Engineer: The target is a Treponema protein with a putative MazG NTP pyrophosphohydrolase catalytic core domain: MSETTDWETKKFNELFDDEIRVLTRRRENSKDCSIEDLQGTLDALYILEGNNIDGRSKVHEIALSASIAAYEKFIEDWKNEK

The starting antibody Fv is: VH: QVQLQESGPGLVKPSETLSLTCTVSGFSVSSRDSHWVRQAPGKGLEWLGVIYSDGGTLYNTPFTSRLTISVDTSKNQFSLKLSSVTAADTAVYYCARRDSYPLLHWGQGTLVTVSS VL: EIVLTQSPDFQSVTPKEKVTITCRASQSIYFKLHWYQQKPDQSPKLLIKHALIQHSGIPSRFSGSGSGTDFTLTINSLEAEDAATYYCQQTYSGRLTFGQGTKLEIK

A model of the two together, with the target as the first chain:
């Protein structure tokens, strides 16, 4: 586990892109989608990350990392539209 | 807009306690974790420690016996105390804060010189 | 403790060239590696987060790659204003660590 593999990067990018697509659709189609709501979800993901619960698989670690990165990017881009 | 500003004495005598304060504006100091980082002249960045939103702290291992990070929510500030300083503690001290990003918001830094 | 080792420590470079800086972690940190730029007398500035994601407002010539233990920051077609010291930093551990830094100067 000490070295990079192509599948990890591919999986991260796939999950990141999927999350961005979901967030984009949610923003376009929901009155309740706001930066504050997304930040709340992101804060919950940070807590989940910080708990460092035993038994999380490598895929789950990659998925959590990708979701966090996607929310950060999406919120960042949204804030910069103003 | 989040802004951080370090303040405190620029000169501290050896064996005394270095004390700095970071004033946070734009958001509550207790809404995210707050960090201290230092940089000795001509050297790299060294993380010192963090105080979390729940008041818990975590310090870099070499500093666990000398370092205290605390928060004052009424003044929207967090503080650093480093005891028993030597010339090796001469550095620019930064306060920094995680918001929606890894350490995105940094203060401008303040030089503290340890000299007799 | 997670040790981050950067390479090279120093590089003198010509504008328009491609520059590659590496960061190696002492254990897997997955994608929890971030890159900062620091110009003289300034605070560090976030460039790349989560190994791969360019921070908003950062020029497209900066990109990141890698995961696990081996990470790379690439500056594709260096510009004069890119002369700075670059640091990698990890957030996998609660105790954050920085690489020792890579200083870039213009020839």
């Amino acid at each position: 586990m000490s070295e990079t593999t192509d599948w990890e990067t591919k999986k991260f990018n796939e999950l990141f892109d999927d999350e961005i697509r979901v967030l984009t659709r949610r923003r376009e189609n929901s009155k309740d989608c706001s930066i504050e709501d997304l930040q709340g979800t992101l804060d919950a993901l940070y807590i989940l990350e910080g708990n460092n619960i035993d038994g999380r698989s490598k895929v789950h670690e990659i998925a959590l990392s990708a979701s966090i990165a996607a929310y950060e990017k999406f919120i960042e881009d949204w804030k910069n539209e103003k | 807009q989040v802004q951080l500003q370090e303040s405190g004495p620029g000169l501290v005598k050896p064996s005394e306690t270095l004390s700095l304060t970071c004033t946070v504006s734009g958001f509550s100091v207790s809404s995210r974790d707050s960090h201290w980082v230092r940089q000795a002249p001509g050297k790299g960045l060294e993380w010192l420690g963090v105080i979390y939103s729940d008041g818990g702290t975590l310090y870099n291992t070499p500093f666990t016996s000398r370092l205290t990070i605390s928060v004052d929510t009424s003044k929207n500030q967090f503080s650093l105390k480093l005891s028993s300083v030597t010339a090796a503690d001469t550095a620019v001290y930064y306060c920094a804060r995680r918001d929606s990003y890894p350490l995105l918001h940094w203060g401008q830094g303040t030089l503290v010189t340890v000299s007799s | 403790e997670i040790v981050l080792t950067q390479s090279p420590d120093f590089q003198s470079v010509t504008p328009k060239e491609k520059v590659t800086i590496t960061c190696r972690a002492s254990q897997s940190i997955y994608f929890k590696l971030h890159w900062y730029q620091q110009k003289p007398d300034q605070s560090p500035k976030l460039l790349i987060k989560h190994a791969l994601i360019q921070h908003s407002g950062i020029p497209s010539r900066f990109s990141g790659s890698g995961s696990g233990t081996d990470f790379t920051l690439t500056i594709n077609s260096l510009e004069a204003e890119d002369a700075a010291t670059y640091y990698c930093q990890q957030t996998y551990s609660g105790r954050l660590t920085f690489g020792q830094g890579t200083k870039l100067e213009i020839k």

How does it sit on the target?

Analyst: It has no reliable placement. All structures and outcomes here are computed predictions, with nothing measured. Numbering runs sequentially along each chain, and each candidate is compared with the template, the best design so far.

Engineer: What about VL H55R and S56K, in CDR-L2?

Analyst: Neither original residue has assignable contacts. The pair is predicted to be neutral, so the template stays. Even with two added positive charges, the placement remains uncertain.

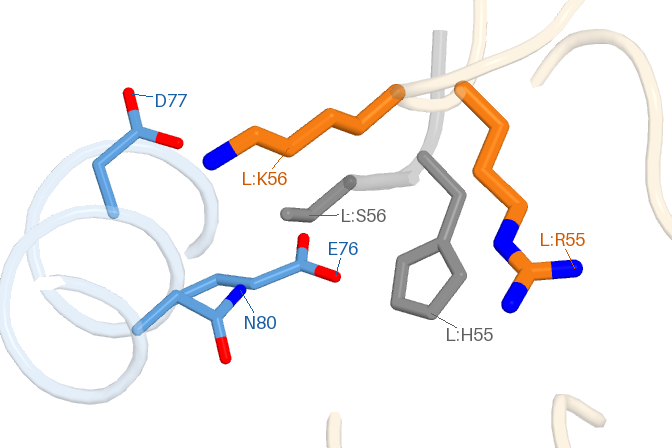
VL H55R and S56K, with old side chains gray, new ones orange, and target Glu76, Asp77 and Asn80 blue. Each close-up shows one of several predicted models, with close polar atoms joined by dashes; the text goes by what most predictions agree on, which may be fewer bonds.

Engineer: And VH S100M with P102G, in CDR-H3?

Analyst: Again, the old contacts are unknown. Computed binding goes down. Losing proline may loosen the loop, but there is no dependable structure to explain the result.

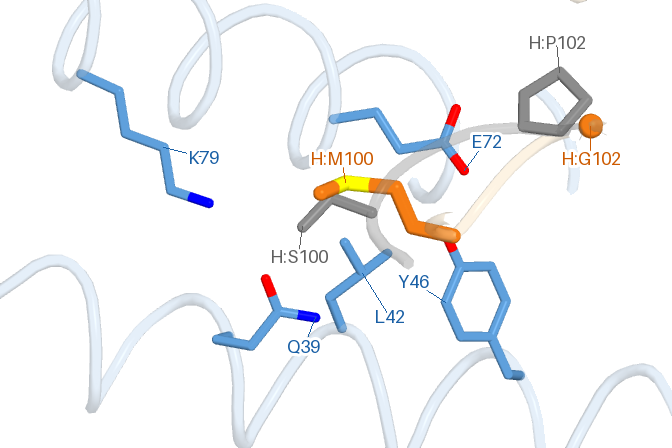
VH S100M and P102G, with target Gln39, Leu42, Tyr46, Glu72 and Lys79.

Engineer: How does VL K32S fare, in CDR-L1?

Analyst: The lysine has no defined partner in this template. Computed binding is essentially unchanged, and lysine stays. The short serine only grazes target Glu49.

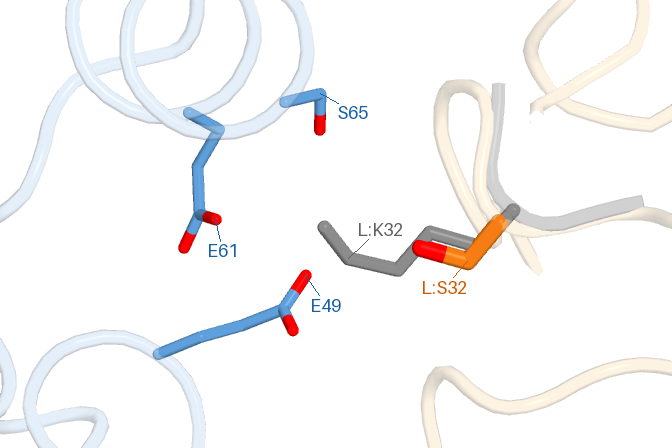
VL K32S, with target Glu49, Glu61 and Ser65.

Engineer: What about VL H55Q in CDR-L2 with Y92R in CDR-L3?

Analyst: Neither old residue can be placed against the target. This candidate is far superior by the score and becomes the template. VL Gln55 only brushes target Glu76, and VL Arg92 has no consistent partner, so their contacts don't explain the gain. Positive charge may suit this acidic surface, but neither change can take the credit alone.

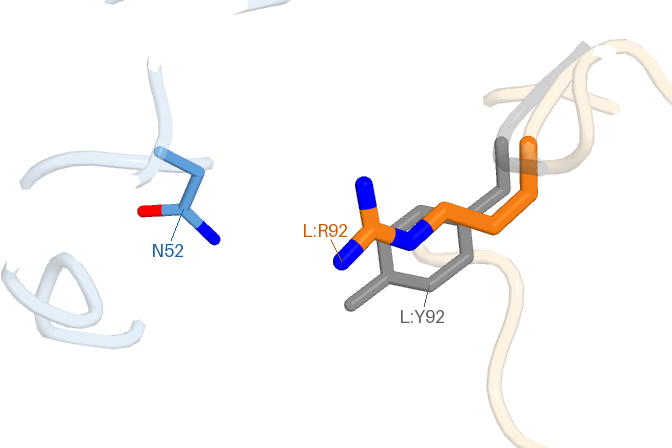
VL Y92R, with target Asn52.

Engineer: Suppose VH Y101K in CDR-H3 is paired with VL F31L in CDR-L1?

Analyst: VH Tyr101 lies against target Tyr46 and makes backbone hydrogen bonds with Tyr46 and Glu72. VL Phe31 nestles among target Glu8, Thr9, Phe12 and Ile62. The pair is predicted to impair binding severely, and the Fv loses its defined position. Leucine may fill the ring's space poorly, although two aromatics disappear together.

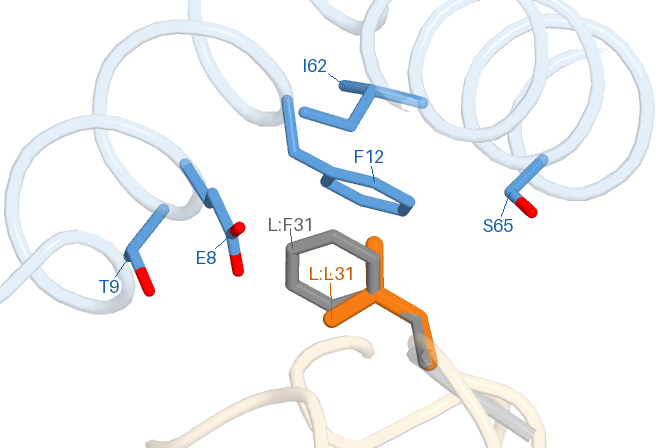
VL F31L laid onto the template's pose, with target Glu8, Thr9, Phe12 and Ile62.

Engineer: And VL K49R in the framework, with L52Y in CDR-L2?

Analyst: VL Lys49 forms salt bridges with target Glu72 and Glu76, while VL Leu52 rests on target Thr9 and Phe12. These changes are expected to reduce affinity greatly. No reliable complex emerges. Since arginine keeps the charge, shape or bulk at either position is the likelier problem.

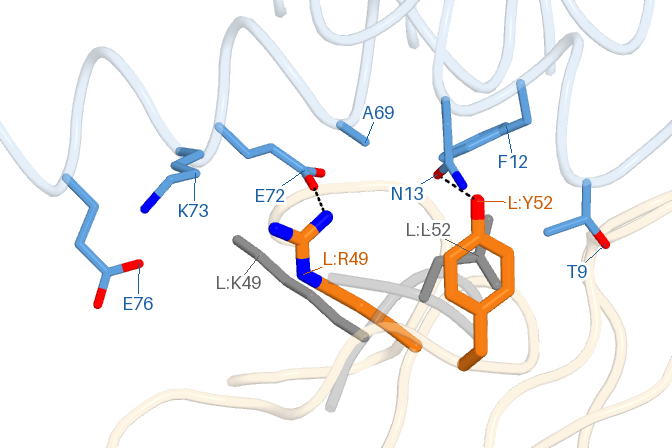
VL K49R and L52Y, with target Thr9, Phe12, Glu72 and Glu76.

Engineer: What does VH Y101S do alone?

Analyst: It replaces the tyrosine that contacts target Tyr46 and Glu72. Computed binding goes up, and serine enters the template. It only skims those residues, and neighbouring VH Ser100 loses its packing against target Glu72. Thinner contacts don't account for the gain, but the ring appears dispensable.

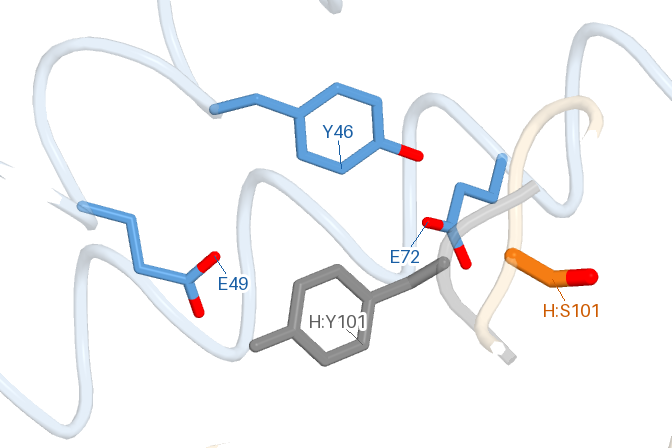
VH Y101S, with target Tyr46, Glu49 and Glu72.

Engineer: How about VH R98G, in CDR-H3, with VL F31V?

Analyst: VH Arg98 leans on target Tyr46, and VL Phe31 still occupies the patch around target Phe12 and Ile62. The candidate is far inferior by the score and cannot be placed reliably. Both candidates that shrink VL Phe31 fare badly, suggesting its ring matters, though each carries another change.

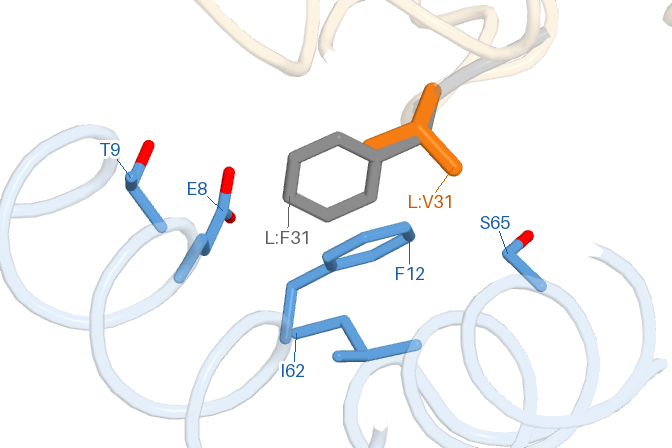
VL F31V laid onto the template's pose, with target Glu8, Thr9, Phe12 and Ile62.

Engineer: And two tyrosines, VH R32Y in CDR-H1 and R98Y?

Analyst: VH Arg32 forms a salt bridge with target Asp43, while VH Arg98 contacts target Tyr46. The pair is predicted to be strongly deleterious, leaving the binding geometry unresolved. Tyrosine cannot replace that salt bridge, and shedding two positive charges probably suits an acidic target poorly.

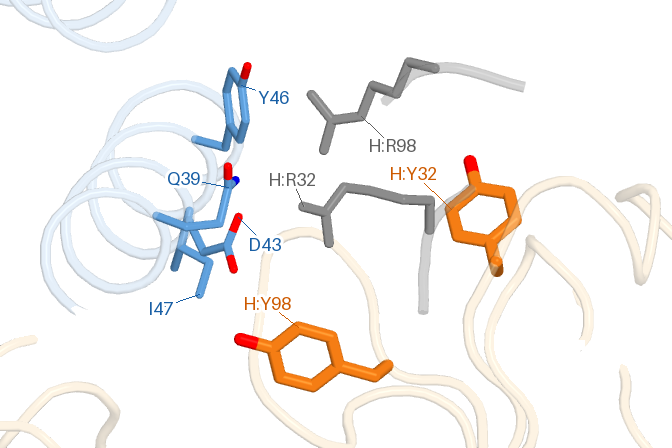
VH R32Y and R98Y, with target Gln39, Asp43, Tyr46 and Ile47.

Engineer: What happens with VH D99G in CDR-H3 and VL H50F in CDR-L2?

Analyst: VH Asp99 hardly reaches target Lys79. VL His50 sits against target Ala69 and Glu72, hydrogen bonding to the latter. Computed binding goes down sharply, with no trustworthy placement. Phenylalanine cannot supply that hydrogen bond, a plausible cause, though glycine may also unsettle CDR-H3.

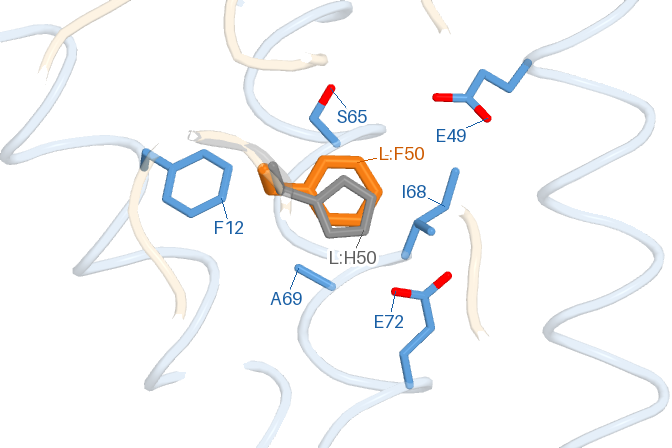
VL H50F, with target Ser65, Ile68, Ala69 and Glu72.

Engineer: What about VL K32N?

Analyst: In this template, the lysine lies along target Glu49 and forms salt bridges with Glu49 and Glu61, despite the positive target Arg56 nearby. The change is predicted to impair binding. Asparagine hydrogen bonds to target Ser65, apparently a poor exchange for charge pairing. The neutral result for K32S comes from a template with no settled interface to lose.

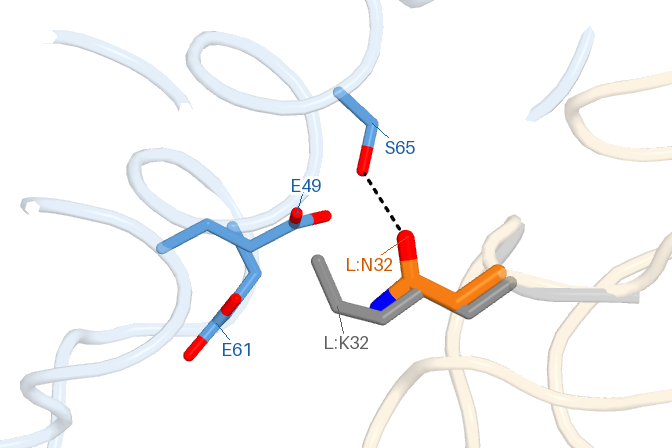
VL K32N, with target Glu49, Glu61 and Ser65.

Engineer: And VL L52Y with I53L, both in CDR-L2?

Analyst: Both old residues touch target Phe12, and the isoleucine also reaches target Phe16. The pair is expected to reduce affinity substantially. VL Tyr52 keeps target Phe12 and hydrogen bonds to Asn13, while VL Leu53 retains only Phe16.

Elsewhere, VH Ser100, VH Ser101 and VL Lys32 gain contacts with target Ile75, Tyr46 and Ser65, respectively. However, VL Phe31 loses target Ile62, and VL Ser67 loses its hydrogen bond to target Glu8. The altered shapes may shift the Fv into a poorer fit.

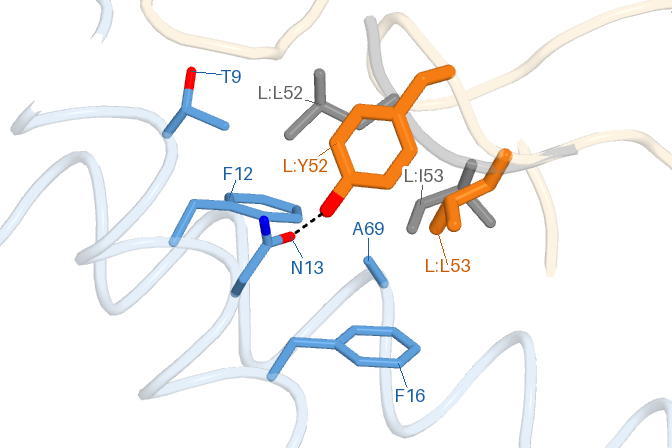
VL L52Y and I53L, with target Phe12, Asn13 and Phe16.

Engineer: How do VH R98A and S100G fare together?

Analyst: VH Arg98 rests against target Tyr46, and VH Ser100 only grazes target Gln39, Leu42, Tyr46, Glu72 and Glu76. The pair is predicted to improve binding, and both join the template. VH Ala98 has no lasting contact and Gly100 just brushes target Tyr46, but VL Arg92 gains a hydrogen bond to the backbone of target Ile53. A trimmer CDR-H3 may let VL settle better, though the two contributions cannot be separated.

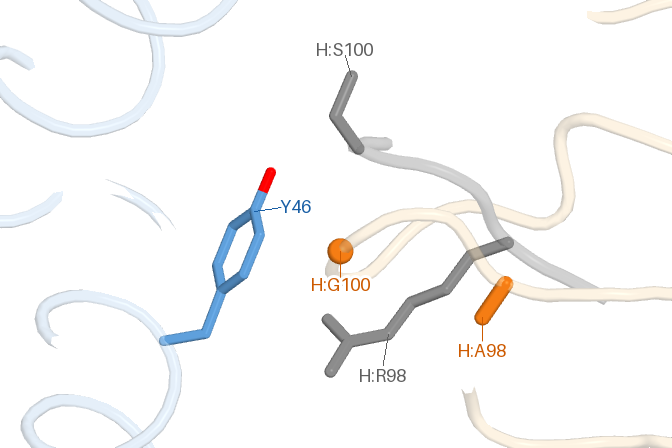
VH R98A and S100G, with target Tyr46 and the old binder laid onto the new pose.

Engineer: What about VH G100V with VL I53F?

Analyst: The glycine lightly touches target Tyr46, and the isoleucine fits against target Phe12 and Phe16. This candidate is much inferior by the score, with no convincing placement. Both changes add bulk, so crowding at either site could be responsible.

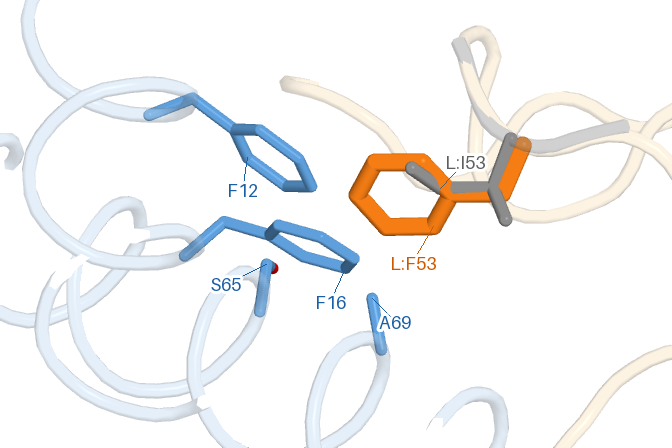
VL I53F laid onto the template's pose, with target Phe12 and Phe16.

Engineer: And VL K32H?

Analyst: The lysine still pairs with target Glu49 and Glu61. Computed binding goes down steeply, and the Fv's position becomes uncertain. Histidine is shorter and mostly uncharged, so, like asparagine, it probably cannot bridge those acids.

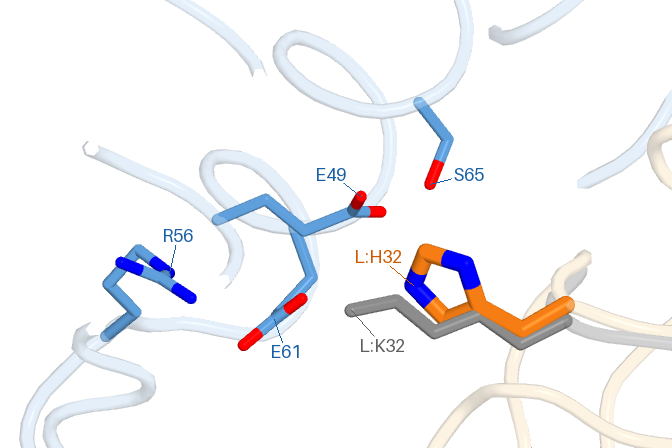
VL K32H, with target Glu49, Arg56, Glu61 and Ser65.

Engineer: What does VH R32N do?

Analyst: It replaces the arginine paired with target Asp43. The change is predicted to be highly deleterious. Asparagine finds no stable partner. VL Tyr30 also loses target Lys58, and VL Lys32 loses both its bridge to target Glu61 and its proximity to Arg56. The arginine's salt bridge may therefore help orient the whole Fv.

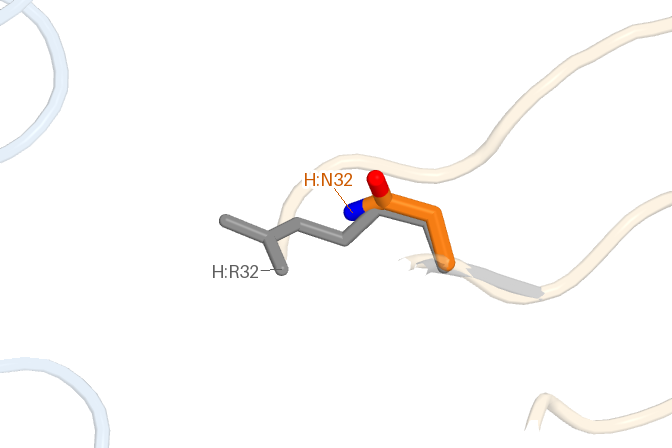
VH R32N, with the old binder laid onto the new pose and no target residue close enough to draw.

Engineer: Which design ranks highest overall?

Analyst: The one carrying VL H55Q and Y92R with VH R98A, S100G and Y101S: VH: QVQLQESGPGLVKPSETLSLTCTVSGFSVSSRDSHWVRQAPGKGLEWLGVIYSDGGTLYNTPFTSRLTISVDTSKNQFSLKLSSVTAADTAVYYCARADGSPLLHWGQGTLVTVSS VL: EIVLTQSPDFQSVTPKEKVTITCRASQSIYFKLHWYQQKPDQSPKLLIKHALIQQSGIPSRFSGSGSGTDFTLTINSLEAEDAATYYCQQTRSGRLTFGQGTKLEIK

It is far superior to the start by the score, with moderate confidence in its predicted interface.

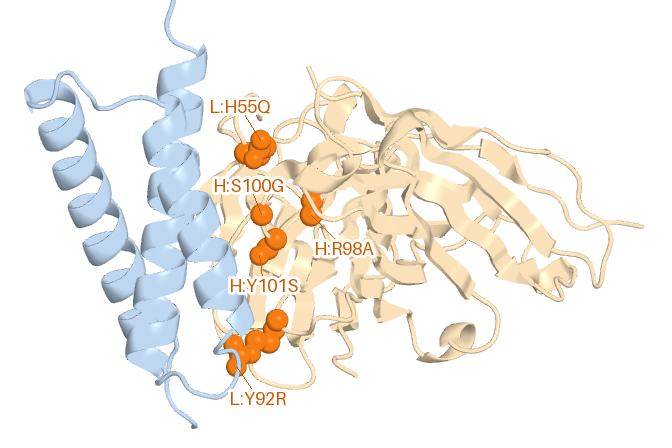
The final complex, with the target pale blue, the binder pale orange and side chains differing from the start as orange spheres.

Engineer: So what does this target want from a binder?

Analyst: The predictions favor long, positive side chains facing its acidic helices: VH Arg32 at target Asp43, VL Lys32 at Glu49 and Glu61, VL Lys49 at Glu72 and Glu76, and VL Arg92 at Glu61. Single changes support the first two most directly.

They also favor close packing around target Phe12, Phe16 and Ile62, from aromatic VL Phe31 and aliphatic VL Leu52 and Ile53, plus hydrogen bonding from VL His50 to target Glu72. That evidence comes from paired changes. In CDR-H3, they favor small residues at VH 98, 100 and 101, where serine ends up hydrogen bonding to target Glu49.

They disfavor removing the bridging charges, shrinking VL Phe31, or adding bulk at VL 52, VL 53 or VH 100.